Editing a minibinder against a lamprey pleckstrin homology protein

The target is pleckstrin homology domain-containing family J member 1, from Petromyzontidae: MRYNERELVSLAGQPCQRQARVQMRAWAAGKREGYKERNIKLVMNFLFYFRVDETEPVGALVLEECEVERNSLPNSNCFSLVYRGGTEQRYCFVCSSISECDEWMKLLARASYERMRRRAIGLREEIRQRTGKDPLEQYGISDESRFQLAQRKL

The starting binder is a 94-residue minibinder: MDPELARLKYEFAKAVYNHVKSGMRLARVAGIDDEDMIDLLEDMIELVRFARDILRRIIDYFDKAEMNRLIAEFSRYIEELERELERRRRRARQ

Predicted complex (target, then binder):
């Protein structure tokens, strides 16, 4: 998936919903990296990670088609982002406390565009069921495609 | 109006707004061309205007100061999208 790097760097500099210093580990294609200290920063549906004391991101995780999982057996202050399309990619994070892990998991689980889209569609349907009217139709907005991102190679 | 329905409409307006913001950020970082972006912006501006109108209709069911702050936030975002739409339209004409 190709991303506009300049847009990502600009986005990484915007006010965040949350940031924290964590231990972060990535693995993909059967290779596990060691934990590294990162400053992580949530901006809408992107999680940026930085080297300590740097303003240019090392990378960004697009919070789409991923699951947020708690690492239950060894430690409840750890969570993972898991991408299952094709070869599984996993990013593990060790937070400073159980409470911080809970807050991150809550925010990340609700951050994705797809979850926001599904929530909006679900509420539209609930209103339609209660009132007998599609709330979007009275404004001439009834096409389901208006709730979809213009599809590109993401 | 049923207060429960007003709350449902409130949540719907916020959900629409968040959906638009998240989708626009994805579209920008994906680097879609100006023609596709113009189409997307036109649709998304309509959606945010619609969401704002919902908030205006239900304002009396909630704290007015909070609702006015949210309506102002939606308005500022609509203006931001309109400026981007105009920039891309000018670029596409060249």

The binder's first helix lies along a target helix running from Tyr113 to Thr131, then reaches the target's Met44, Asn45, Phe46 and N-terminal segment. Its second helix covers the target's Pro135 to Leu149. Nothing here is measured: all structures and effects are predicted.

The first variant combines p.Phe12Leu and p.Leu47Val. The binder's Phe12 sits among the target's Ala120, Leu123, Arg124, Ile127, Pro135 and Leu136, while Leu47 rests on target Arg146. The pair probably leaves the binder holding the target less tightly. Leu12 no longer reaches Ala120 or Leu136, and Val47 meets target Ile141 instead. Either smaller side chain could be loosening the fit.

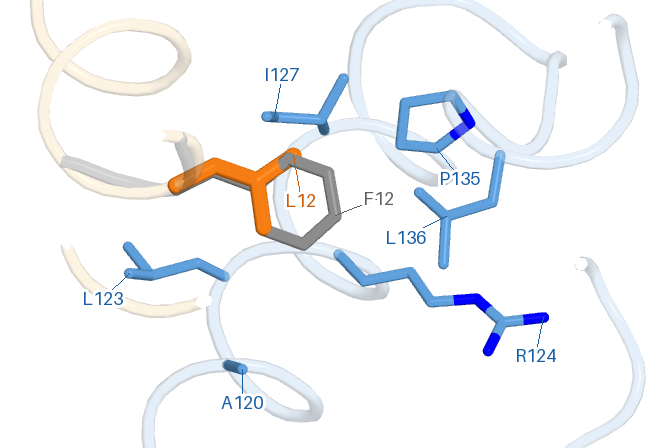
p.Phe12Leu beside target Leu123, Ile127 and Leu136, with the old side chain gray, the new one orange and target residues blue. Dashes in these pictures mark polar contacts in a single prediction; the description keeps to bonds found in a majority of the models.

Next come p.Lys9Arg, at a residue that grazes target Ile127, and p.Glu46Gly, at one that lies against target Ile141 and forms a salt bridge with Arg146. Together they appear inconsequential for predicted binding. Arg9 stays marginal and Gly46 gives up the bridge, suggesting that this charge pair contributes little. The starting design remains the running best.

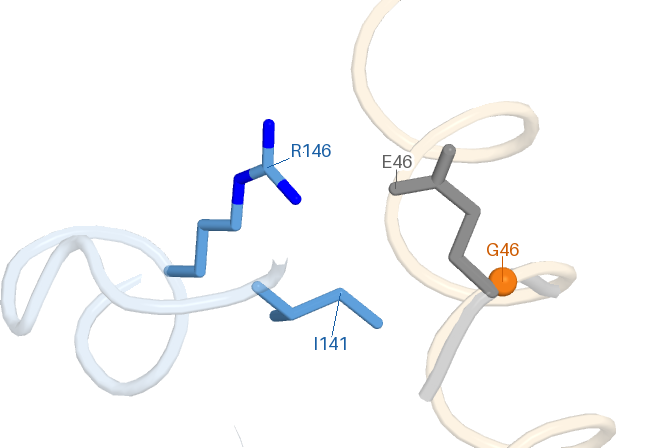
p.Glu46Gly with target Ile141 and Arg146.

The edit p.Ile32Glu changes a binder loop residue that only brushes target Arg152. Its predicted affinity is improved, and it becomes the running best. Glu32 lies near target Lys153 and Leu154, and the binder shifts, bringing its His19 against target Leu149. These light contacts explain little, though an acid plausibly suits the target's basic tail.

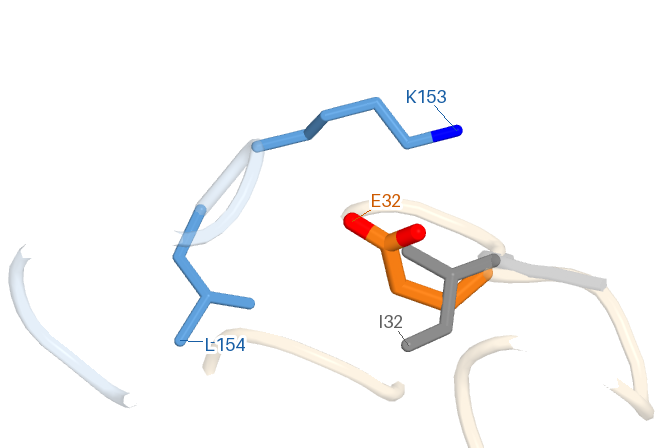
p.Ile32Glu near target Lys153 and Leu154, with the old binder laid onto the new pose.

In the second helix, p.Ile54Lys replaces a side chain resting on target Tyr139. The mutant's modelled binding is diminished, and the edit is dropped. Lys54 leaves the tyrosine and scarcely reaches target Pro135. A flexible, charged chain is probably a poor substitute for a compact hydrophobic one here.

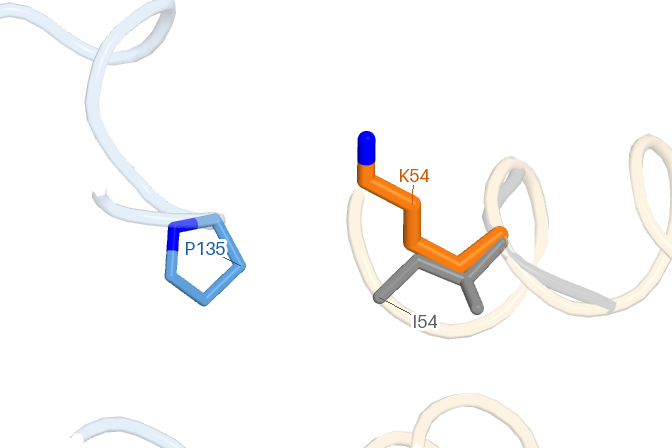
p.Ile54Lys near target Pro135, with the old binder laid onto the new pose.

Another variant pairs p.Glu11Ile with p.Leu26Phe. The binder's Glu11 forms a salt bridge with target Arg119 and touches Leu123, while Leu26 now contacts target Ala109, Arg110, Tyr113 and Leu154. The edits probably leave binding about as tight, and neither is kept. Ile11 retains Leu123 without the bridge, and Phe26 meets target Phe46, Val62, Glu64, Tyr113 and Leu154. A loss and a gain may cancel, or both may be minor.

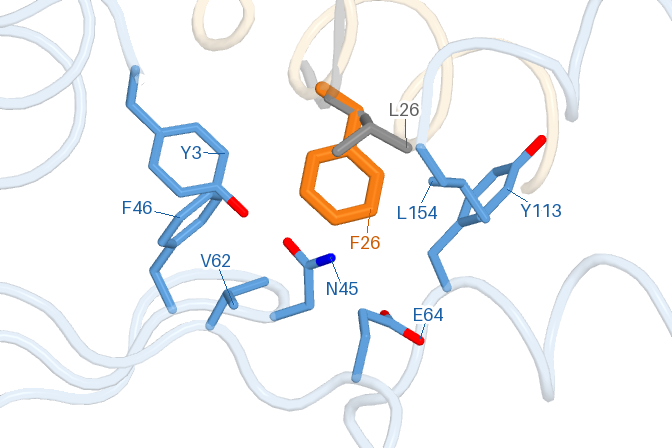
p.Leu26Phe among target Phe46, Val62, Glu64, Tyr113 and Leu154, with the old binder laid onto the new pose.

The edit p.Phe12Leu returns alongside p.Arg25Asn. In the running best, Phe12 occupies the patch around target Leu123, Ile127 and Leu136, and Arg25 lies against target Cys66 and Glu67. The combination appears beneficial to predicted binding, and both edits carry forward. Leu12 keeps most of its patch, Asn25 settles against target Leu11 and Phe46, and binder Ser22 makes a backbone hydrogen bond with target Asn45. The shorter residue at 25 may let the helix seat better, though neither edit is isolated.

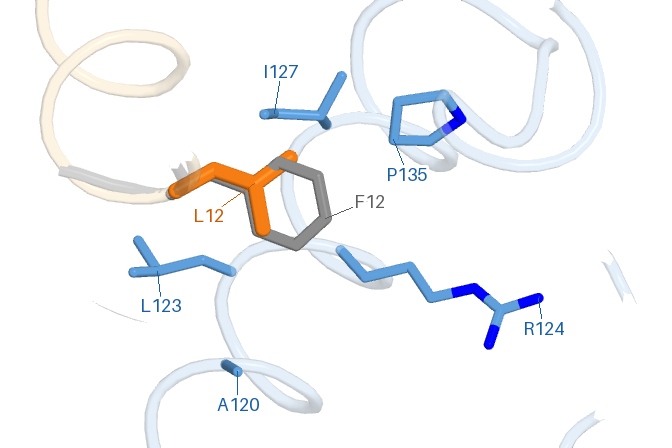
p.Phe12Leu with target Ala120, Leu123, Arg124, Ile127 and Pro135, with the old binder laid onto the new pose.

Then come p.His19Phe and p.Asp53Ser. The binder's His19 contacts target Tyr113, Arg117 and Phe147 and hydrogen-bonds to the Arg146 backbone, while Asp53 leans on target Tyr139. Computed affinity is improved, making this the running best. Phe19 fits against Tyr113, Arg117 and target Leu149, and Ser53 keeps Tyr139. Binder Asp43 trades its salt bridge with Arg146 for contacts with target Glu144 and Ser145. A nonpolar ring may suit the largely hydrophobic surroundings of position 19, but the credit belongs to the pair.

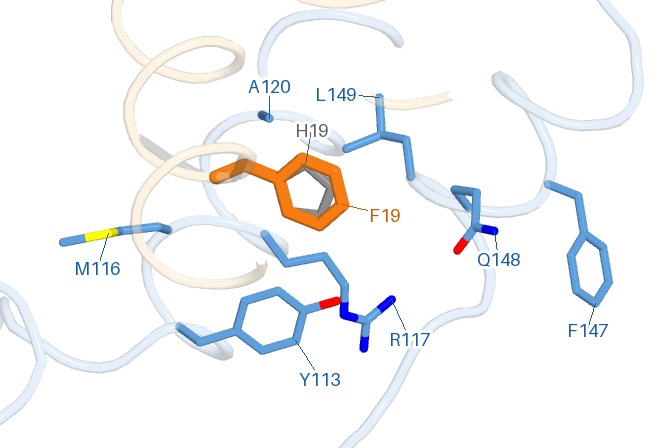
p.His19Phe among target Tyr113, Arg117, Phe147 and Leu149.

The edit p.Ser22Ala removes the hydroxyl from a residue that touches target Asn45 and Tyr113. The mutant's predicted binding is preserved, and the running best stands. Ala22 contacts Tyr113 and target Met116 and keeps the backbone hydrogen bond to Asn45, so the hydroxyl seems dispensable.

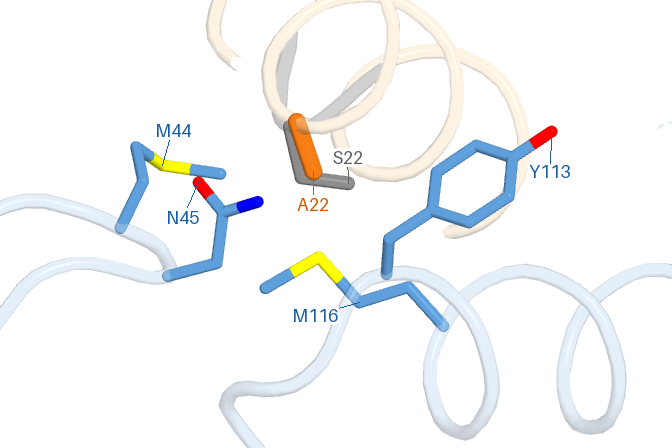
p.Ser22Ala with target Asn45, Tyr113 and Met116.

At the same position, p.Ser22His puts a ring where serine meets target Asn45 and Tyr113. This probably leaves the binder gripping less tightly. His22 adds target Met44 and Met116, but the second helix loses contacts with target Glu144, Ser145 and Arg152. Since alanine is tolerated, the likely problem is bulk that shifts the binder.

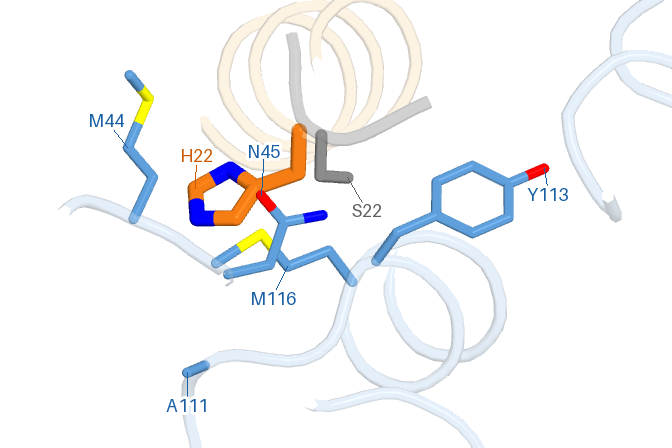
p.Ser22His with target Met44, Asn45, Tyr113 and Met116.

The edits p.Leu40Phe and p.Met44Asn alter second-helix residues that touch target Arg152 and Gln148, respectively. They appear to make little difference to modelled binding and are not kept. Phe40 moves to target Arg146 and Phe147, while Asn44 has no lasting partner. This edge of the interface seems accommodating.

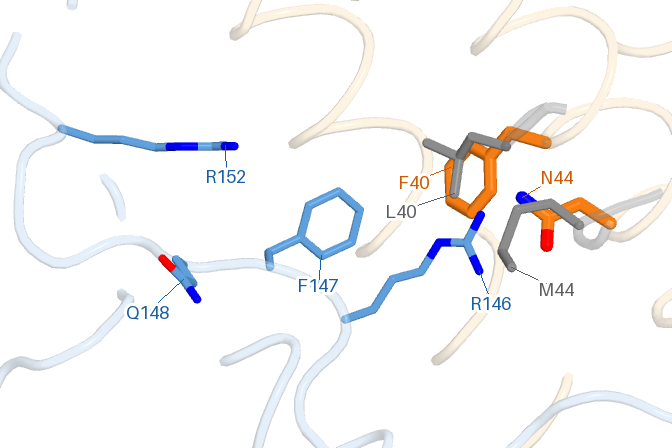
p.Leu40Phe and p.Met44Asn near target Arg146, Phe147, Gln148 and Arg152.

With p.Lys9Tyr, an aromatic residue replaces the lysine that skims target Ile127. Predicted affinity is essentially unaltered, so lysine stays. Tyr9 makes firmer contact with Ile127, but the position is probably too peripheral for that to matter.

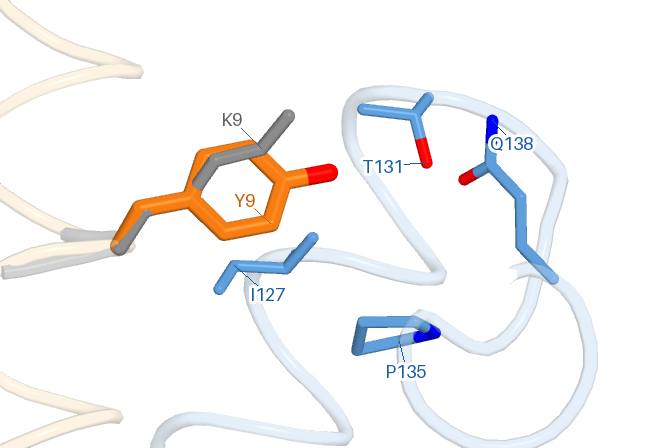
p.Lys9Tyr near target Ile127, Thr131 and Pro135.

The edit p.Leu12Arg changes the leucine nestled among target Ala120, Leu123, Arg124, Ile127 and Pro135. The mutant's computed binding is greatly diminished. The binder adopts a different pose, with Arg12 hydrogen-bonding to the backbone of target Leu136 and Glu137. The hydrophobic patch likely cannot house a positive charge, especially beside Arg124.

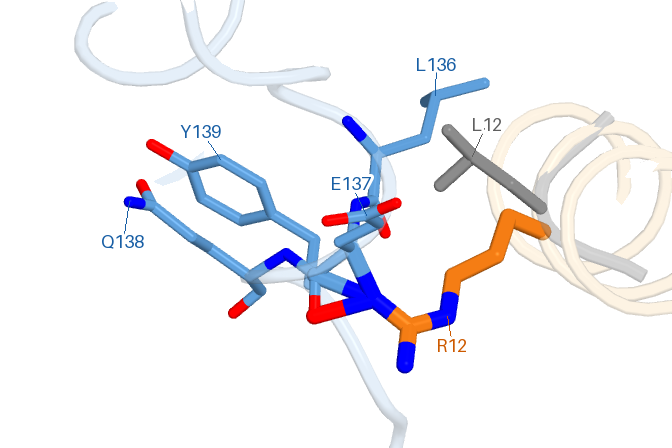
p.Leu12Arg with target Leu136, Glu137 and Tyr139, with the old binder laid onto the new pose.

Another variant joins p.Ser22Ala and p.Met44Asn, at binder residues that contact target Asn45 and Tyr113, and target Gln148, respectively. Binding probably stays about as tight, and the running best is unchanged. Ala22 retains its backbone hydrogen bond and Asn44 again finds no steady partner, suggesting that neither the hydroxyl nor the methionine is essential.

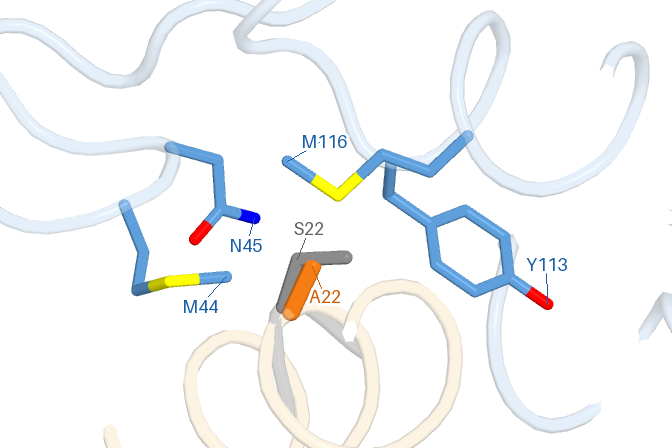
p.Ser22Ala beside target Met44, Asn45, Tyr113 and Met116.

The edits p.Asn25Arg and p.Glu32Ile restore starting residues. In the running best, Asn25 touches target Leu11 and Phe46 and hydrogen-bonds to Asn45, while Glu32 forms a salt bridge with target Arg152. The pair appears severely detrimental to predicted binding. Arg25 keeps Leu11 but turns toward target Met44 and Gln14, and Ile32 has no stable contact. Losing both polar links may explain the drop, consistent with the earlier gains, although their shares are unknown.

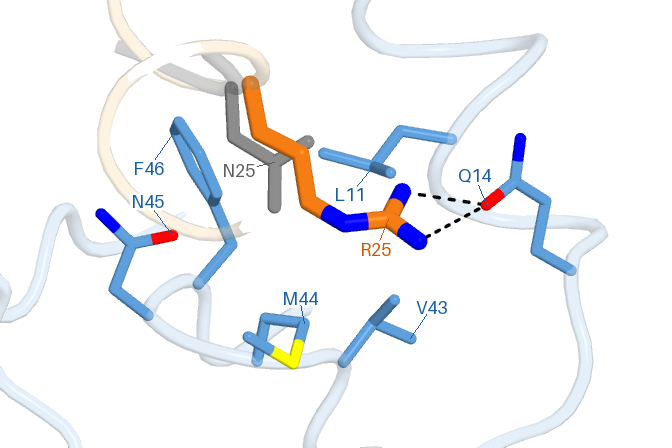
p.Asn25Arg with target Leu11, Gln14, Met44, Asn45 and Phe46.

The edit p.Ala15Val enlarges a residue lying against target Arg119 and Ala120. Predicted affinity is badly compromised. Val15 adds target Met116, but binder Leu12 loses target Arg124, Phe19 loses target Leu149, and Asn25 loses its hydrogen bond to target Asn45. The branched side chain probably wedges apart closely fitted helices, and it is a poor helix former besides.

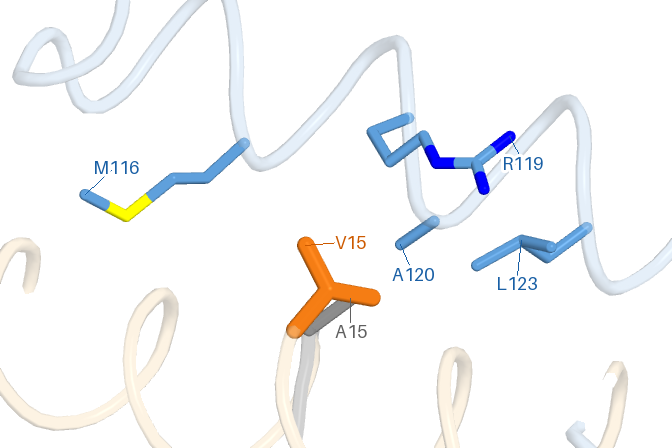
p.Ala15Val against target Met116, Arg119, Ala120 and Leu123.

The best design overall carries p.Phe12Leu, p.His19Phe, p.Arg25Asn, p.Ile32Glu and p.Asp53Ser. It is predicted to bind far better than the start, with a confidently modelled interface.

Its sequence is: MDPELARLKYELAKAVYNFVKSGMNLARVAGEDDEDMIDLLEDMIELVRFARSILRRIIDYFDKAEMNRLIAEFSRYIEELERELERRRRRARQ

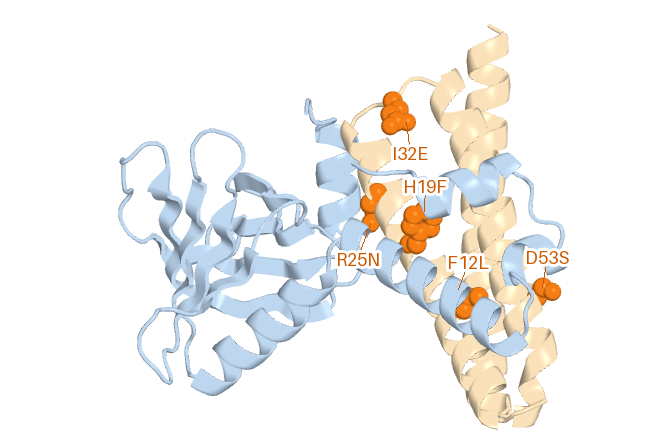
The final complex, with the target pale blue, the binder pale orange and side chains that differ from the start as orange spheres.

Against this target, the predictions favor a closely seated first helix: a hydrophobic residue at binder position 12 for the patch around target Leu123 and Ile127, alanine at 15 opposite Arg119 and Ala120, and serine or alanine at 22 beside Asn45. They also favor an acid at 32 near the target's basic tail and isoleucine at 54 against Tyr139, which binder Phe50 and Arg57 contact too. Phe19 and Ser53 are favored as a pair, as are Asn25 and Leu12. Binder positions 9, 11, 26, 40, 44 and 46 look more forgiving, mostly on the evidence of paired edits. The predictions argue against positive charge at 12 or 54, added bulk at 15 or 22, and Arg25 combined with Ile32.